Scientist: The target is dehydrogenase/reductase SDR family member 6 from Ixodidae: MLQASVTDGAIVNVSSRAANDCLTGFSVYSACKAAVVSFTRCMAAELAKRHIRCNAVLPGLTETPPVLRMGDQRRNALCATIPVGRLASTREIAQVVAFLCSPESSYVVGAAWVVAGGKQ

The starting minibinder is: SFADFFGEDATVDEDGNVTVRIGDTEALIQNAEPADESEDALLRILRQMGRLHKAIRRFVERVERKRQ

The two are predicted to dock like this:
């Protein structure tokens, strides 16, 4: 159905939900992540006519090695702040990234997708 | 890591960016973490943005060259 040349390339920049949030002690980190979102939108507009899509994923709290090394009490407190009641797995984030890299997302251009289990 | 998720079809560059082919589509995945260096916070942001832009420019050139 789609022409093979409609999407010749896809870029996914991994930012963070912190781009949209105010975490005390993380001002530079949040600013860096917000810069990535703005950069992504501009590049998406510039690259679209060259058949390259560009999108950002903004993961929430994810079961990475540092998080897995936390004590149960701290991890449970983090989970309580998440509407679905648990952290994301790394696979859950990777599957969204894979979708945005695939031709199945051919009309997704310049998106900044929060993937955070309902946490804003 | 993303390289682990995508397996043998993925390559990882010196900055940790992952390139993978999905069907006929080339994909670039960048993990935009600020550098953990002793530099000023503003310099870390500028270096991060510079690395993202450089990787994109190289990726675009490669994608367009393969179209030819």
């Amino acid at each position: 159905m789609l022409q093979a040349s409609v999407t010749d390339g896809a870029i996914v920049n991994v930012s963070s939900r912190a781009a949209n949030d105010c975490l005390t002690g993380f001002s530079v980190y949040s600013a860096c992540k917000a810069a990535v979102v703005s950069f992504t939108r501009c590049m998406a507009a510039e690259l679209a006519k060259r058949h390259i899509r560009c999108n950002a994923v903004l993961p929430g709290l994810t079961e990475t090695p540092p998080v897995l090394r936390m004590g149960d009490q701290r991890r449970n407190a983090l989970c309580a702040t998440i509407p679905v009641g648990r952290l994301a797995s790394t696979r859950e984030i990777a599957q969204v990234v894979a979708f945005l890299c695939s031709p199945e997302s051919s009309y997704v251009v310049g998106a900044a997708w929060v993937v955070a289990g309902g946490k804003q | 890591s993303f390289a682990d998720f995508f397996g043998e079809d993925a390559t990882v560059d010196e900055d940790g960016n992952v390139t993978v082919r999905i069907g006929d589509t080339e994909a670039l995945i960048q993990n935009a973490e600020p550098a953990d260096e002793s530099e000023d916070a503003l310099l870390r942001i500028l270096r991060q943005m510079g690395r993202l832009h450089k990787a994109i420019r190289r990726f675009v050139e490669r994608v367009e060259r393969k179209r030819q």

Colleague: All structures and outcomes here are computed by a prediction model, so real binding may differ.

Scientist: What happens on changing the binder's glutamine 30 to leucine? It sits in the third strand, pairing backbones with the target's Val12 and Val14 and hydrogen bonding to Asn13.

Colleague: That is predicted to boost binding, and becomes the baseline. Leu30 keeps the strand pairing and rests against the target's Asn13. Nonpolar packing may suit this spot better than a hydrogen bond that competes with water.

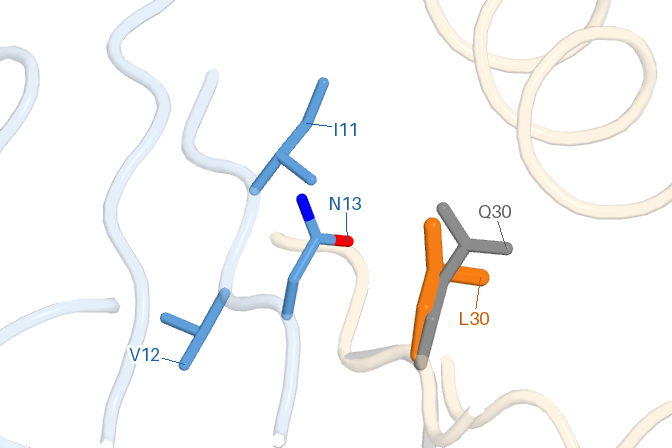
Glutamine 30 to leucine near the target's Ile11, Val12 and Asn13, with the old side chain gray, the new one orange and target residues blue. Only one of the repeated predictions is pictured each time, with dashes for its possible hydrogen bonds; the text follows the consensus of the predictions, so the two can differ.

Scientist: In the same strand, Leu28 pairs backbones with the target's Ala10 and Val12. What about leucine 28 to glutamate?

Colleague: The change is predicted to diminish binding, so leucine stays. The pairing survives, leaving no clear explanation in this residue's contacts, though a charge may be unwelcome near the target's nonpolar Ile11.

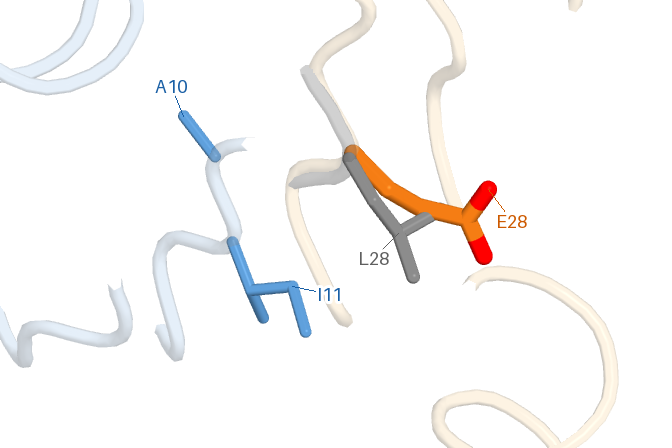
Leucine 28 to glutamate beside the target's Ala10 and Ile11.

Scientist: Take isoleucine 45 to leucine with arginine 67 to tyrosine, both in the second helix. Ile45 touches the target's Val28 and Cys32. Arg67 lies against its Val6, Thr7 and His51, hydrogen bonding to the latter two.

Colleague: Together they are predicted to diminish binding, and neither is kept. Leu45 retains only the target's Cys32, while Tyr67 trades the arginine's contacts for packing on its Asp8. Either loss could be responsible.

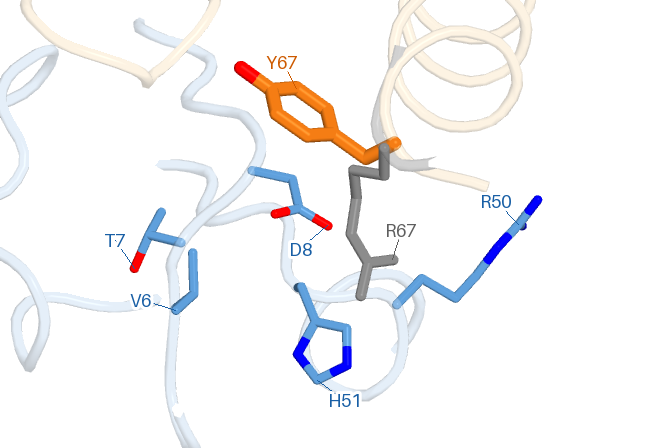
Arginine 67 to tyrosine among the target's Val6, Thr7, Asp8, Arg50 and His51.

Scientist: How about asparagine 31 to lysine with arginine 44 to serine? Asn31, in a loop, touches the target's Val14 and hydrogen bonds to its Lys33. Arg44, in the second helix, has no lasting target contact.

Colleague: This mutant is predicted to boost binding greatly and is the new baseline. Lys31 keeps only the Val14 contact, and Ser44 makes none. However, the binder's Glu37 now meets the target's Phe26 and hydrogen bonds to the backbone of Ser27 and Val28. The loop may settle better, but neither change can be credited alone.

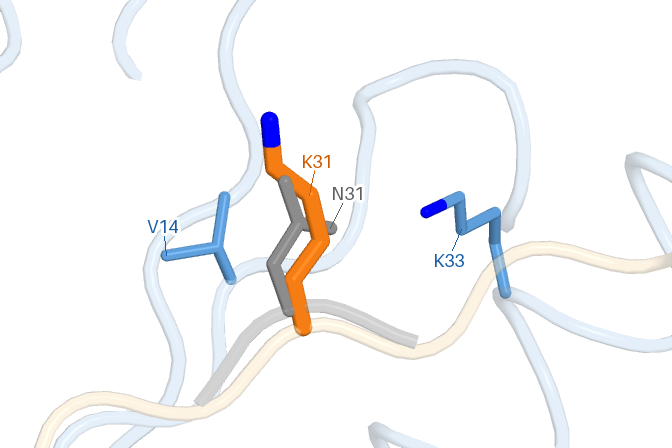
Asparagine 31 to lysine near the target's Val14 and Lys33.

Scientist: Phe2, in the first helix, nestles against the target's Val14, Ala94 and Val97. What does phenylalanine 2 to aspartate do?

Colleague: It is predicted to diminish binding, so it is dropped. Asp2 has no stable contact with the target, probably because a short, charged side chain cannot cover that hydrophobic patch.

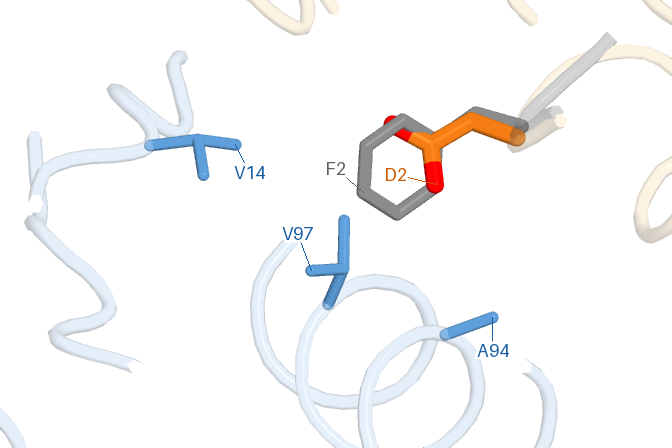
Phenylalanine 2 to aspartate by the target's Val14, Ala94 and Val97.

Scientist: And aspartate 24 to histidine with phenylalanine 59 to valine? Asp24, in a loop, touches the target's Thr7 and pairs with its backbone. Phe59, in the second helix, covers the target's Gly9, Ala10 and Ile11.

Colleague: The pair is predicted to diminish binding sharply, and the baseline stands. His24 keeps Thr7 and adds a hydrogen bond to the backbone of the target's Ser5, but Val59 falls out of contact. Losing the broad ring is the likelier cause, although the changes are not separated.

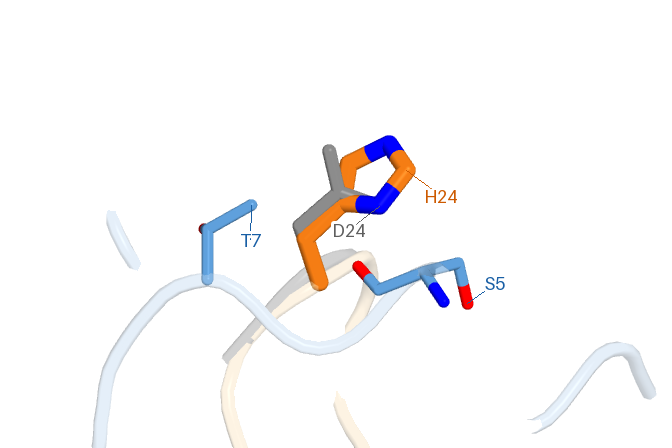
Aspartate 24 to histidine beside the target's Ser5 and Thr7.

Scientist: Consider threonine 25 to asparagine with leucine 52 to glutamine. Thr25, in the third strand, hydrogen bonds to the target's Asp8 and touches both it and Gly9. Leu52, in the second helix, leans on the target's Phe39.

Colleague: These are predicted to boost binding, and both join the baseline. Asn25 rests on Asp8 and hydrogen bonds to its backbone. Gln52 still touches Phe39 and also hydrogen bonds to the target's Asn13. Glutamine plausibly suits a site with both nonpolar and polar neighbors, though Asn25 may contribute too.

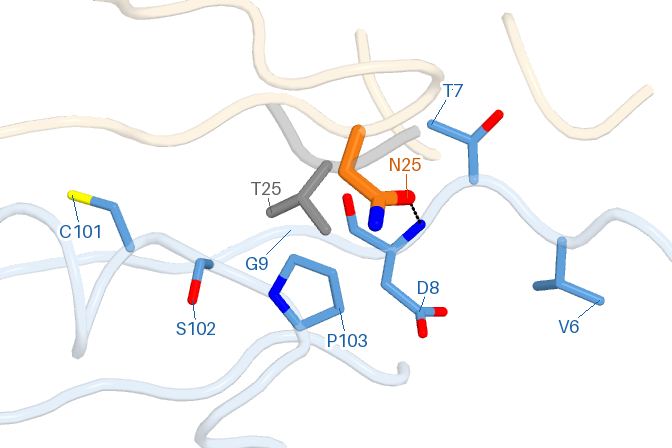
Threonine 25 to asparagine near the target's Thr7, Asp8, Gly9 and Cys101.

Scientist: Ala27, in the third strand, sits against the target's Ala10 and Cys101. How does alanine 27 to phenylalanine fare?

Colleague: It is predicted to diminish binding, so alanine remains. Phe27 touches only Cys101, and the binder's Ile22 and Ile29 both lose that cysteine. The ring probably crowds a tight space and displaces its neighbors.

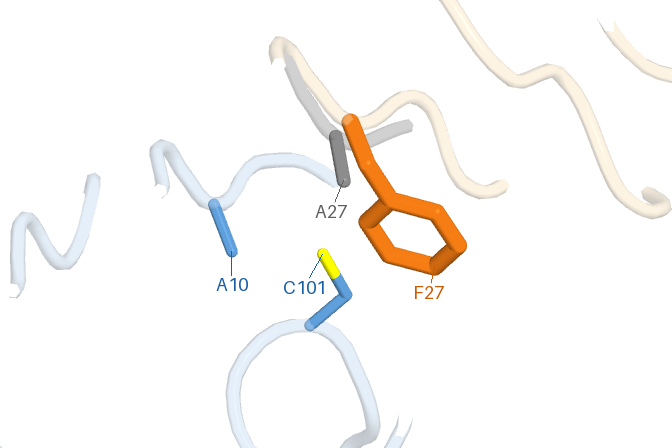
Alanine 27 to phenylalanine by the target's Ala10 and Cys101.

Scientist: What about histidine 53 to methionine? This second-helix residue contacts the target's Phe39 and Met43.

Colleague: Predicted binding is essentially unchanged, and the baseline keeps histidine. Met53 holds on to Phe39 but loses Met43, suggesting that another sizable side chain can do much the same job.

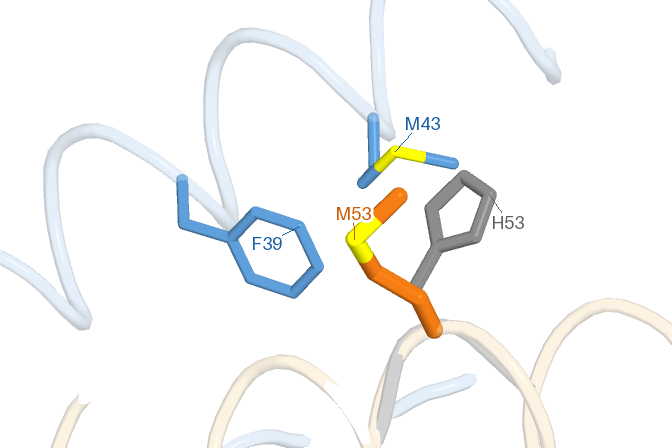
Histidine 53 to methionine beside the target's Phe39 and Met43.

Scientist: Suppose we change glutamine 52 to lysine, where the glutamine touches the target's Phe39 and hydrogen bonds to its Asn13.

Colleague: That is predicted to diminish binding severely, so Gln52 stays. Lys52 keeps Phe39 but loses the hydrogen bond, and the salt bridge from the binder's Glu33 to the target's Lys33 disappears. Leucine lacked that hydrogen bond too, so placing a charge in the interface may be the larger cost.

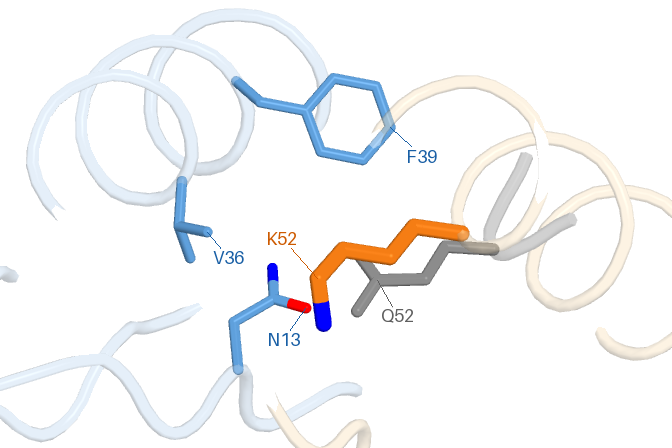
Glutamine 52 to lysine near the target's Asn13, Val36 and Phe39.

Scientist: Near the second helix's end, what of valine 63 to proline with arginine 67 to isoleucine? Val63 touches the target's Thr7, Gly9 and Ile52. Arg67 hydrogen bonds to the backbone of its Thr7, Arg50 and His51.

Colleague: The mutant is predicted to diminish binding greatly and is set aside. Neither new residue stays in contact, and the binder's Asn25 and Glu26 lose their bonds to the target's Asp8. Proline tends to disrupt helices and isoleucine's side chain cannot donate hydrogen bonds, so both may contribute.

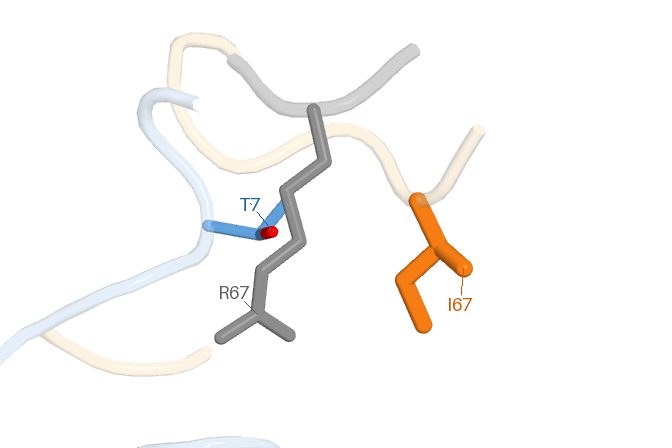
Arginine 67 to isoleucine near the target's Thr7, with the old binder laid onto the new pose.

Scientist: And glutamate 37 to leucine with histidine 53 to asparagine? Glu37, in the loop, touches the target's Phe26 and Val28 and hydrogen bonds to the backbone of Val28 and Tyr29. His53 still meets its Phe39 and Met43.

Colleague: They are predicted to diminish binding drastically, and neither carries forward. The model cannot place this binder reliably, so its new contacts are unknown. Leucine cannot accept those hydrogen bonds, and asparagine offers less packing surface than histidine or methionine, but either explanation is tentative.

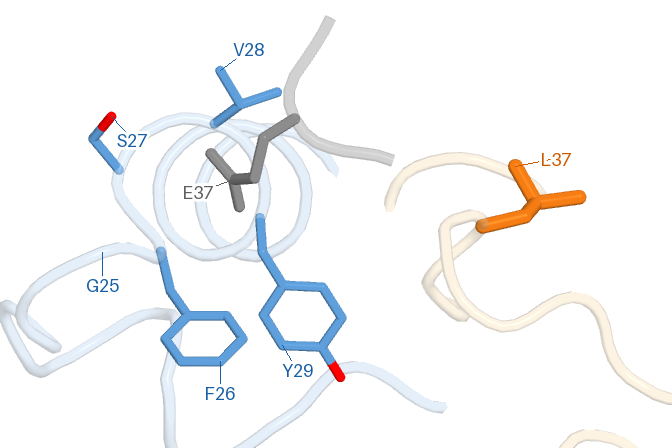
Glutamate 37 to leucine by the target's Gly25 through Tyr29, with the mutant laid onto the earlier design's pose.

Scientist: How about leucine 28 to isoleucine with alanine 41 to proline? Leu28 pairs backbones with the target's Ala10 and Val12, while Ala41, in the second helix, only grazes its Val28 and Cys32.

Colleague: This combination is predicted to diminish binding, leaving the baseline in place. Ile28 keeps the pairing and reaches the target's Ile11, and Pro41 touches its Val28. Yet the binder's Leu30 loses Ile11, Glu33 its salt bridge, and Glu37 the target's Phe26. Proline may disturb the nearby loop, though isoleucine could share the blame.

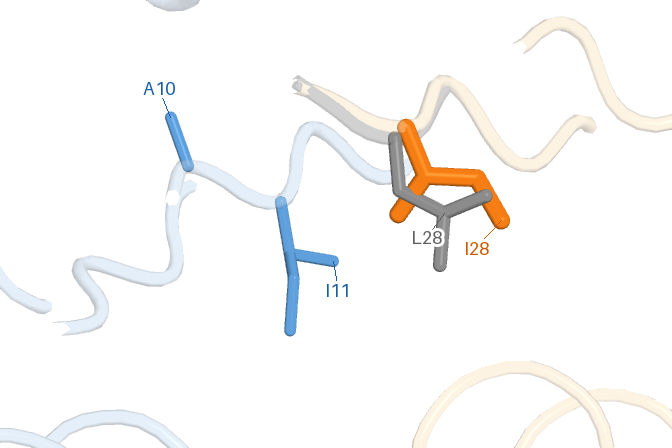
Leucine 28 to isoleucine beside the target's Ala10 and Ile11.

Scientist: Returning to Phe2, against the target's Val14, Ala94 and Val97, what does phenylalanine 2 to methionine do?

Colleague: It is predicted to leave binding about the same, and Phe2 is retained. Met2 covers Ala94 and Val97 but misses Val14. Taken with the aspartate mutant, this suggests the patch needs hydrophobic bulk, with or without a ring.

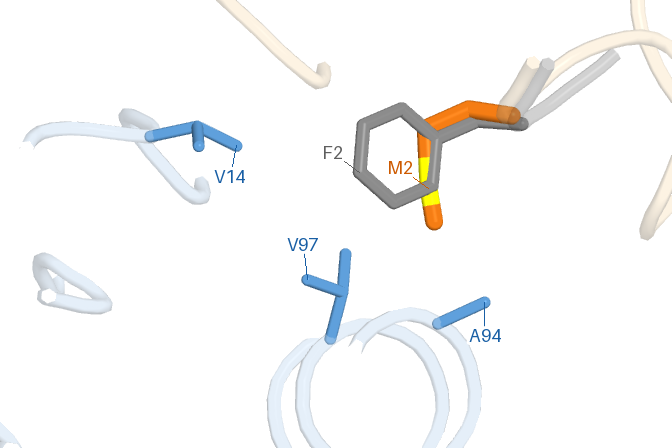
Phenylalanine 2 to methionine by the target's Val14, Ala94 and Val97.

Scientist: Take glutamate 26 to tyrosine with glutamine 52 to tyrosine. Glu26, in the third strand, pairs backbones with the target's Asp8 and Ala10. Gln52 contacts its Asn13 and Phe39.

Colleague: The two are predicted to diminish binding heavily, so both are discarded. Tyr26 pairs only with Ala10, and Tyr52 keeps Phe39 without bonding to Asn13. The binder's Asn25 also loses its bond to Asp8. A loosened strand end and a poor fit at position 52 could each matter.

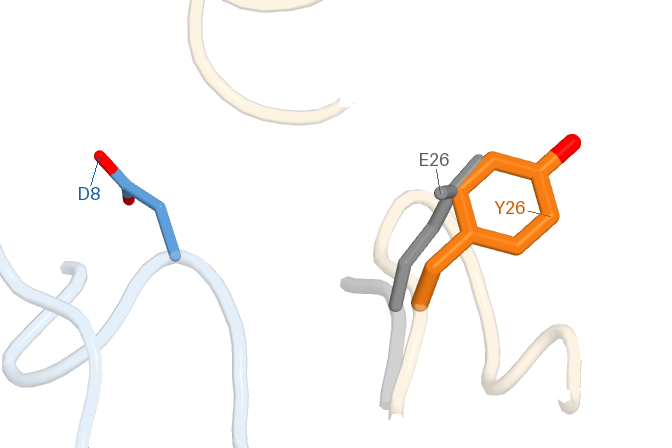
Glutamate 26 to tyrosine near the target's Asp8.

Scientist: What about asparagine 25 to tyrosine with glutamine 52 to histidine? Asn25 hydrogen bonds to the backbone of the target's Asp8, and Gln52 again spans its Asn13 and Phe39.

Colleague: This pair is predicted to diminish binding and is not adopted. Tyr25 spreads over the target's Thr7 through Ala10, Ser102 and Pro103, hydrogen bonding to Thr7, Gly9 and Arg53. However, His52 loses Asn13 and merely brushes Phe39, and the binder's Glu26 no longer pairs with Asp8. Those losses may outweigh the tyrosine's gains.

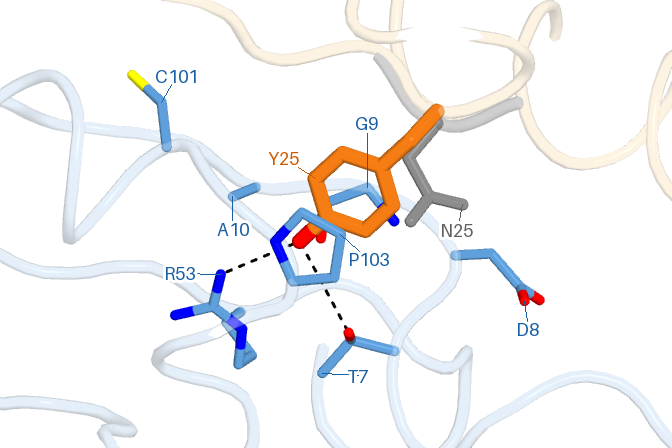
Asparagine 25 to tyrosine among the target's Thr7 through Ala10, Arg53 and Pro103.

Scientist: Which design comes out best overall?

Colleague: The one carrying Asn25, Leu30, Lys31, Ser44 and Gln52. It has a confidently modelled interface and is predicted to bind far better than the start: SFADFFGEDATVDEDGNVTVRIGDNEALILKAEPADESEDALLSILRQMGRQHKAIRRFVERVERKRQ

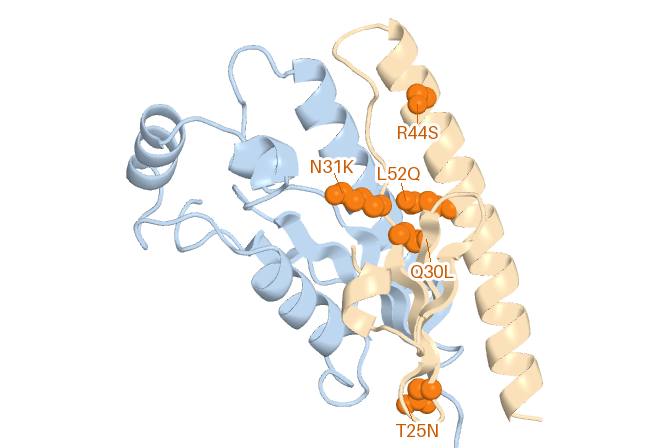
The final complex, with the target pale blue, the binder pale orange and side chains that differ from the start as orange spheres.

Scientist: So what does this target want from a binder?

Colleague: The predictions favor a strand that pairs backbones with the target's Asp8 through Val14, using binder positions 26, 28 and 30. Leucine suits 28 and 30, and a small residue suits 27. Position 2 needs hydrophobic bulk against the target's Ala94 and Val97.

Along the second helix, they favor neutral glutamine at 52, reaching the target's Asn13 and Phe39, and histidine or methionine at 53. Evidence from paired changes also supports keeping Phe59 and Val63 for packing, Glu37 and Arg67 for hydrogen bonds to the target's backbone, and Lys31 together with Ser44.

They disfavor negative charge at binder positions 2 and 28, lysine at 52 and a bulky ring at 27. Less certainly, they argue against rings at 52 and prolines in the second helix.